# Mutating a nanobody against a PIN family toxin

The target is a putative bacterial toxin-antitoxin system toxin component of the PIN family, and the binder is a 114-residue nanobody.

Target sequence: MNTVPKEKKVKVVLDTNIIISGLIFQGKQRQVLNLFYKGSITVCISSPILKELSGVLYKKFNWDRKRIHNIIVKIGNKAILVNPREKISAVKEDADNRILECALESHCQFILSGDKKHLLPLKQYKGIRILSTAEFLKII

Starting nanobody: QVQLVESGGGLVQVGGSLRLSCVVSGSVSSINLIGWYRQAPGKRREMVADIIGDDDPSYAGSVKGRFTISRDNAKKTSYLQMNNVKPEDTGVYYCRLITFYVYWGQGTQVTVSS

Backbone model:
């Protein structure tokens, strides 16, 4: 029961490492993925983020290609896939810029990240709050 | 049902001050992330300020040092103190609350005149 206009669930963009941590380990990142799978929050994602996710799972975690394919399809079918039109160079790390551009295109409320060097110090980007997973779970 | 009602808008002279209030009613136990956006004619709605809890505010660069956001969780109310207002502060100011859902108020007009 709520008075929220239709389609107004909170939308988030997950830093690639949040997704990986949630797939591999128990903890707060997995709790966020479970909220996403249950439909309690909306996750937005882009092709560059999916490509980075696939690459890390393959190269660093030795997932086979079939397992990676299955998880990419699962995430892609449930998430809102956006195609950012604007290239962003707001921070030094290119992967972090891909997160920012996805967030901007999707009009999300939050970016979730553990990046204490580049993303978290911004606190917000164009009105989008950048939070740790722990901070996010305390808000919702 | 959750409702957000803004008040305190009106006409203010350049350099003056105005205080906006947003009262949240309905089935909400806390207002952990509440904030203010504004929309000038012909422009997109832009973030002005928000606050997490009582001590984690964030401000748009154009208002930093002039505006102060606060909240009173017991009263389910957020305040935006607008000091040293400028013509570019003119617009409709909207309150926004985030839970699992995004809630907006109806807006209150602020007009800065010289």
């Amino acid at each position: 029961m709520n008075t929220v206009p239709k389609e107004k669930k909170v939308k988030v963009v997950l830093d690639t490492n949040i997704i990986i941590s949630g797939l591999i380990f128990q903890g707060k990142q997995r709790q966020v993925l479970n909220l996403f799978y249950k439909g309690s929050i909306t996750v937005c994602i882009s092709s560059p983020i999916l490509k980075e996710l696939s690459g890390v799972l393959y190269k660093k975690f030795n997932w086979d290609r079939k397992r990676i394919h299955n998880i990419i399809v699962k995430i892609g079918n449930k998430a809102i896939l956006v195609n950012p039109r604007e290239k962003i160079s707001a921070v030094k790390e290119d992967a972090d810029n891909r997160i920012l551009e996805c967030a901007l295109e999707s009009h999300c409320q939050f970016i979730l990240s553990g990046d204490k060097k580049h993303l978290l110090p911004l606190k917000q980007y164009k009105g989008i709050r950048i939070l740790s997973t722990a901070e996010f779970l305390k808000i919702i | 049902q959750v409702q957000l009602v803004e008040s305190g808008g009106g006409l203010v002279q350049v350099g003056g001050s105005l205080r906006l209030s947003c009262v949240v009613s309905g089935s909400v136990s806390s207002i952990n992330l509440i904030g203010w956006y504004r929309q000038a004619p012909g422009k997109r709605r832009e973030m002005v300020a928000d606050i997490i809890g009582d001590d984690d505010p964030s401000y748009a660069g154009s208002v930093k040092g002039r505006f102060t956001i606060s909240r009173d969780n017991a009263k389910k109310t957020s305040y935006l103190q607008m000091n040293n207002v400028k013509p570019e502060d003119t617009g409709v100011y909207y309150c926004r609350l985030i839970t699992f859902y995004v809630y907006w108020g109806q807006g209150t007009q602020v007009t800065v005149s010289s």

Numbering runs sequentially along each chain, not by an antibody scheme. The site on the target takes in its lysine-rich N-terminal stretch, hydrophobic residues such as Val10, Phe110 and Ile139, a loop and strand from Lys123 to Arg129, and the helix carrying Glu135 and Lys138. Every structure, gain, loss and tie here is a computational estimate, not a measurement.

## 1. Tyr103 to Trp

The binder's Tyr103, in CDR3, has no lasting contact with the target. The binder with Trp here is predicted to outbind the starting nanobody, and it becomes the working design.

Trp finds no steady partner either. Binder Val102 picks up target Val10, while framework Tyr37 loses its hydrogen bond to the backbone of target Gly127. These changes don't clearly explain the gain.

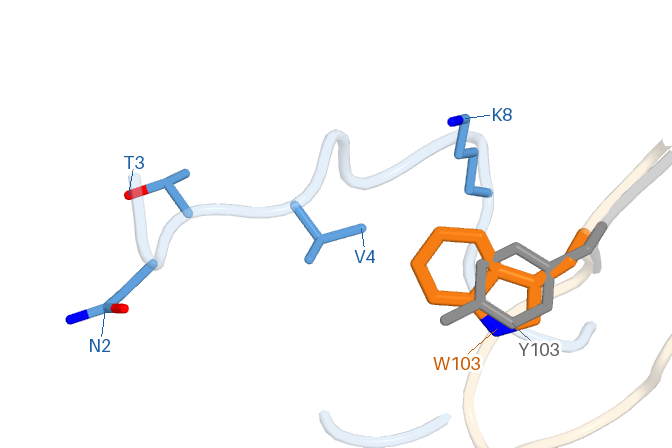
Tyr103 to Trp, with the old side chain gray, the new one orange, and target Asn2, Thr3, Val4 and Lys8 blue. Here and below, any dashes link polar atoms that lie close in one sampled model; the description keeps to bonds found in a majority of the models.

## 2. Ser58 to Leu

Ser58 in CDR2 only grazes target Gln124 and Arg129. Modelling the Leu mutant against the target places it far below the working design.

Leu rests against both residues, but the binder loses Asn32's hydrogen bond, Met47's contact and Asp56's salt bridge, to target Lys138, Gly127 and Lys123 respectively. The extra bulk probably pries neighboring contacts apart.

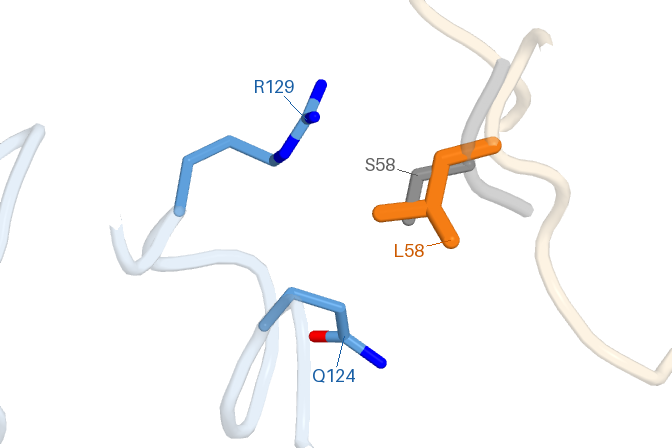
Ser58 to Leu, with target Gln124 and Arg129.

## 3. Asn32 to Tyr

Asn32 in CDR1 hydrogen-bonds to the backbone of target Lys138. If the Tyr mutant is tested, it is expected to come out far behind the working design.

The ring lies against target Lys138 and Ile139, but the hydrogen bond goes, as does binder Val102's contact with target Val10. A small amide may suit this helix end better than a large ring.

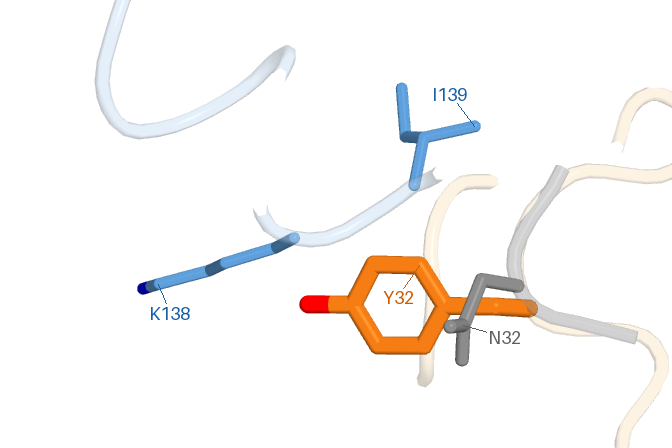
Asn32 to Tyr, with target Lys138 and Ile139.

## 4. Asp50 to Glu

Asp50 in CDR2 sits against target Arg129 and forms a salt bridge with it. For the Glu mutant, computed binding shows a large loss relative to the working design.

The bridge survives, but the binder shifts. Its Asp56 lets go of target Lys123 and loses a backbone hydrogen bond with Arg129, and its Asp55 approaches the like-charged target Glu135. One extra methylene seems enough to put CDR2 out of register.

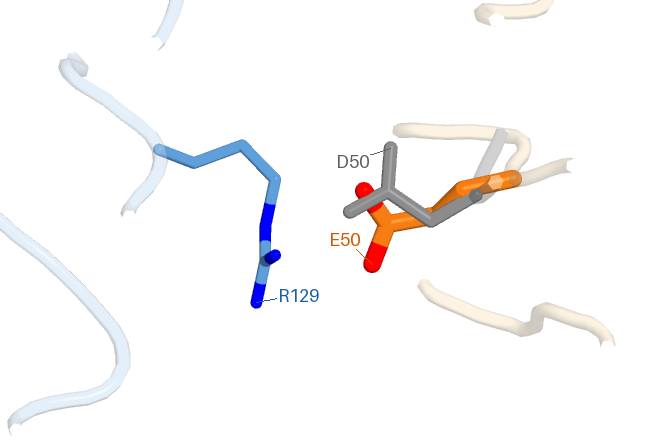
Asp50 to Glu, with target Arg129.

## 5. Ile98 to Asn

Ile98 in CDR3 leans on target Phe110. Relative to the working design, Asn is predicted to disfavor complex formation.

Asn still reaches the ring, so the likely cause is chemistry: a polar amide is costly to bury against a hydrophobic surface.

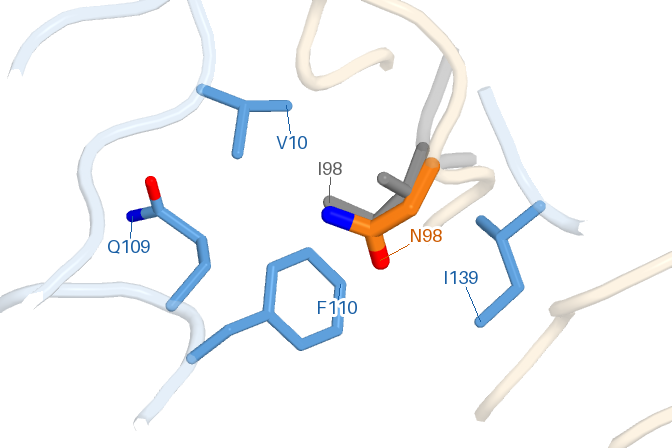
Ile98 to Asn, with target Val10, Gln109, Phe110 and Ile139.

## 6. Asp50 to Trp, Pro57 to Trp and Tyr101 to Ile

In CDR2, Asp50 pairs with target Arg129, and Pro57 brushes target Lys123 and Arg129. Tyr101 in CDR3 lies along target Lys8 and Lys9. The short version for these three mutations: much worse predicted binding.

The mutant cannot be placed reliably on the target, so its contacts are unknown. Losing the salt bridge is a plausible cause, but no mutation can be singled out.

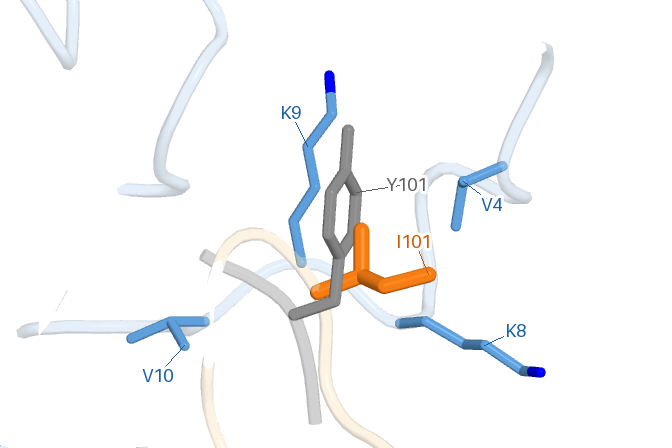
Tyr101 to Ile, overlaid on the working design's pose, with target Val4, Lys8, Lys9 and Val10.

## 7. Thr99 to Asp

Thr99 in CDR3 makes only glancing contact with target Val10 and Ile140. The binder with Asp here is predicted to underperform the working design by a wide margin.

Asp is just as peripheral. Binder Ile52 gains target Leu131, and binder Val102 loses target Val10. The contacts say little, though an unpaired charge near hydrophobic residues could be costly.

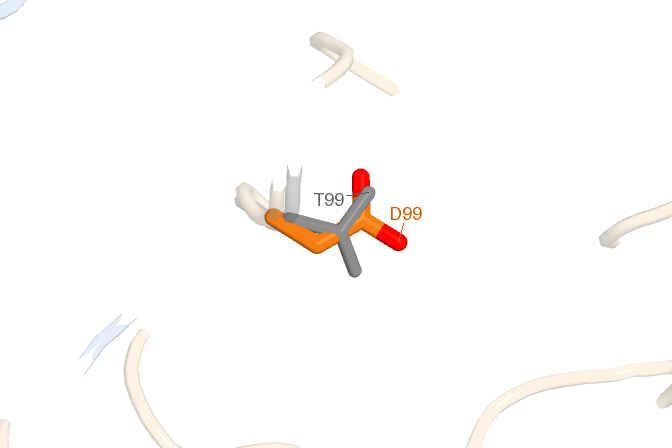
Thr99 to Asp, with no target residue close enough to draw.

## 8. Ile52 to Thr, Ser58 to Ala and Trp103 to Tyr

In CDR2, Ile52 presses against target Arg129 and Ile139, and Ser58 skims target Gln124 and Arg129. Trp103 in CDR3, which reverts to the starting residue, has no steady partner. Modelling places this mutant above the working design, and all three mutations carry forward.

Thr52 hardly reaches target Arg129, Ala58 settles against that arginine, and Tyr103 meets target Glu7. Binder Tyr37 regains its bond to target Gly127, while binder Asn32 and Met47 add contacts with target Ile139 and Gln124 respectively. Ala may fit where Leu is too large, but the credit belongs to the set.

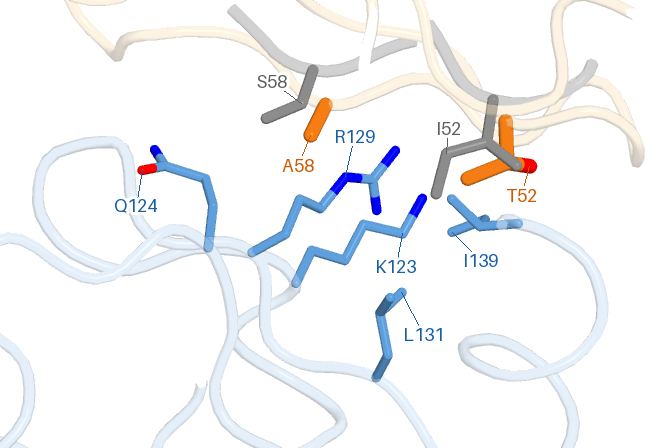
Ser58 to Ala and Ile52 to Thr, with target Lys123, Gln124, Arg129, Leu131 and Ile139.

## 9. Tyr59 to Arg

Tyr59 in CDR2 is in marginal contact with target Gln124. If tested, the Arg mutant is expected to come out about level with the working design, so Tyr stays.

Arg makes the same faint contact, which suggests this side chain contributes little.

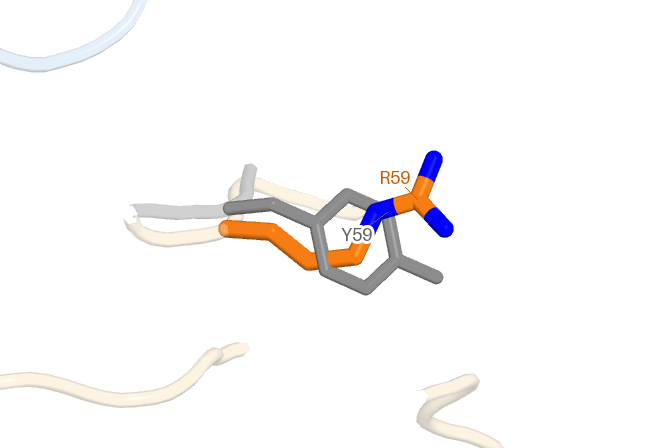
Tyr59 to Arg, with no target residue near enough to show.

## 10. Asp50 to Tyr

Binder Asp50 still holds its salt bridge to target Arg129. Computed binding for the Tyr mutant shows a large loss relative to the working design.

No dependable binding arrangement emerges. Together with the Glu mutant, this suggests the position needs both a negative charge and a short side chain.

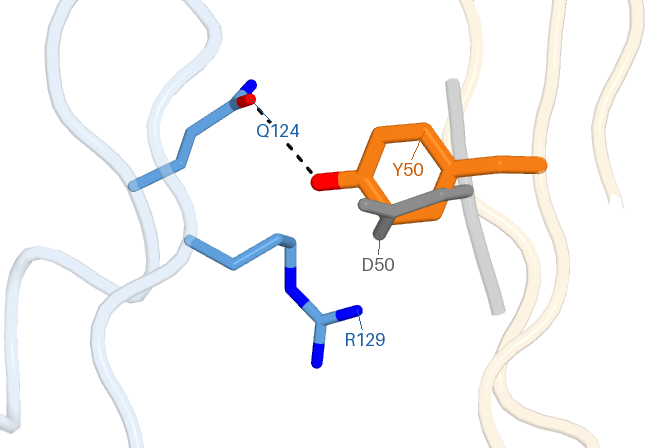
Asp50 to Tyr, with target Gln124 and Arg129.

## 11. Asp56 to Glu

Asp56 in CDR2 forms a salt bridge with target Lys123 and a backbone hydrogen bond with Arg129, close to the target's like-charged Glu135. Relative to the working design, Glu is modelled as disfavoring the complex.

The bond to Arg129 remains, but target Lys123 loses both the salt bridge and its backbone hydrogen bond with binder Pro57. The longer acid apparently puts its charge in a less useful place.

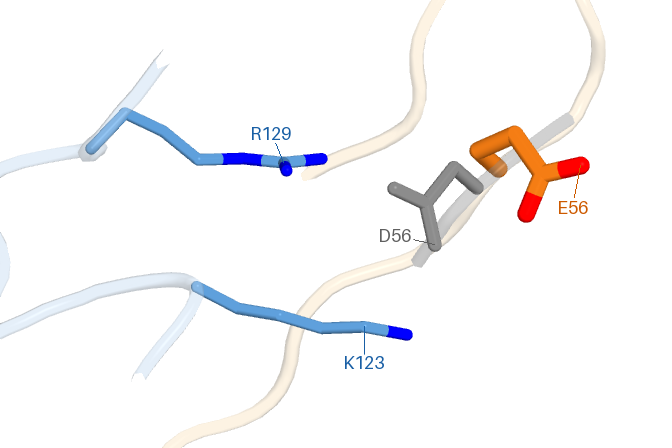
Asp56 to Glu, with target Lys123 and Arg129.

## 12. Leu33 to Pro

Leu33 in CDR1 nestles against target Phe110 and Ile139. The short version for Pro: much weaker binding is expected.

Pro touches the same pair, and binder Thr52 and Ile98 gain contacts with target Arg129 and Val10 respectively. However, binder Asn32 loses target Lys138 and Ile139, and binder Met47 loses target Gln124. Proline's constrained backbone probably reshapes CDR1.

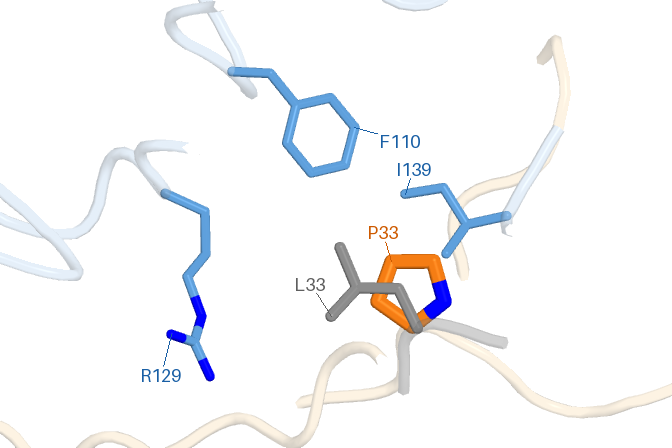
Leu33 to Pro, with target Phe110, Arg129 and Ile139.

## 13. Leu33 to Ala, Val102 to Trp and Tyr103 to Trp

Binder Leu33 covers target Phe110 and Ile139. In CDR3, Val102 pairs backbone to backbone with target Lys8 and touches Gln109, while Tyr103 meets target Glu7. The binder with all three mutations is predicted to fall far short of the working design.

Its position on the target is too uncertain to read contacts from. Ala may leave a hole and Trp102 may crowd the backbone pairing, but the effects can't be separated.

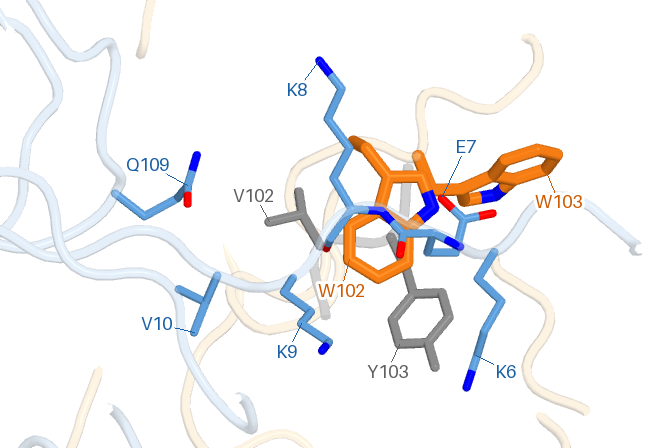
Val102 to Trp and Tyr103 to Trp, overlaid on the working design's pose, with target Lys6 through Val10 and Gln109.

## 14. Ile31 to Asn

Ile31 in CDR1 has no consistent partner on the target. Modelling places the Asn mutant above the working design, and the mutation is kept.

Asn31 lies against target Lys138, and binder Ile98 reaches target Val10, although binder Asn32 gives up its bond to target Lys138 and its packing with Ile139. A polar residue may be a better neighbor for the lysine than an unused hydrophobic one.

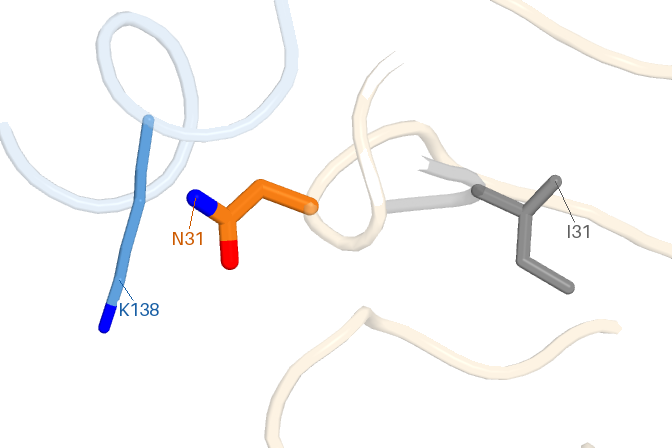
Ile31 to Asn, with the earlier binder overlaid on the new pose beside target Lys138.

## 15. Val102 to Thr

Val102 in CDR3 shares a backbone hydrogen bond with target Lys8 and rests on target Gln109. If the Thr mutant is tested, it is predicted to trail the working design.

The backbone bond holds, but the Gln109 contact goes. Thr has nearly Val's shape, so trading a methyl for a hydroxyl is the likely cost.

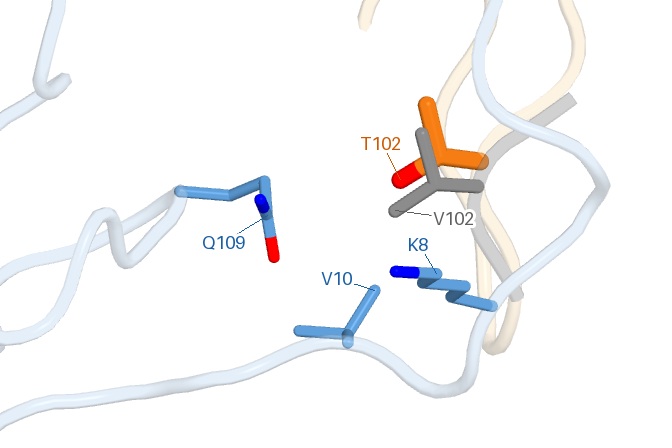
Val102 to Thr, with target Lys8, Val10 and Gln109.

## What this target wants from a binder

The best design overall is mutant 14, predicted to bind far better than the start. It carries Ile31 to Asn, Ile52 to Thr and Ser58 to Ala, with position 103 back at Tyr.

Final nanobody: QVQLVESGGGLVQVGGSLRLSCVVSGSVSSNNLIGWYRQAPGKRREMVADITGDDDPAYAGSVKGRFTISRDNAKKTSYLQMNNVKPEDTGVYYCRLITFYVYWGQGTQVTVSS

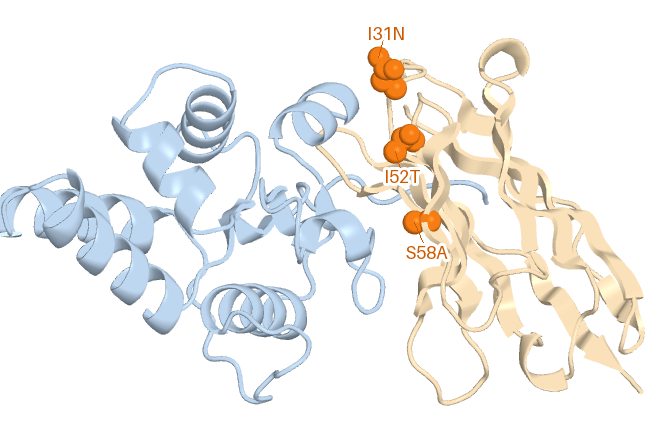
The final complex, with the target pale blue, the binder pale orange, and side chains that differ from the start as orange spheres.

Opposite the target's basic Arg129 and Lys123, the predictions favor short acids: Asp at binder positions 50 and 56. Nearby they favor small residues, Thr52 and Ala58, though these are only assessed together with the return to Tyr103. Framework Tyr37 and Met47 add contacts around target Gly127.

Over target Phe110, the predictions favor aliphatic side chains, binder Leu33 and Ile98. Beside target Lys138 and Ile139, they favor Asn at binder positions 31 and 32.

In CDR3, Phe100 and Val102 pair with the backbone of target Val10 and Lys8, and nonpolar Val is favored over Thr. Phe100 also sits among target Leu35, Ser40, Ile41 and Ile140, but it is never mutated, so its importance is inferred from contacts alone.

The predictions argue against lengthening either Asp, putting bulky residues at binder positions 32, 50 or 58, placing Pro at 33 or Asp at 99, and making 98 or 102 polar.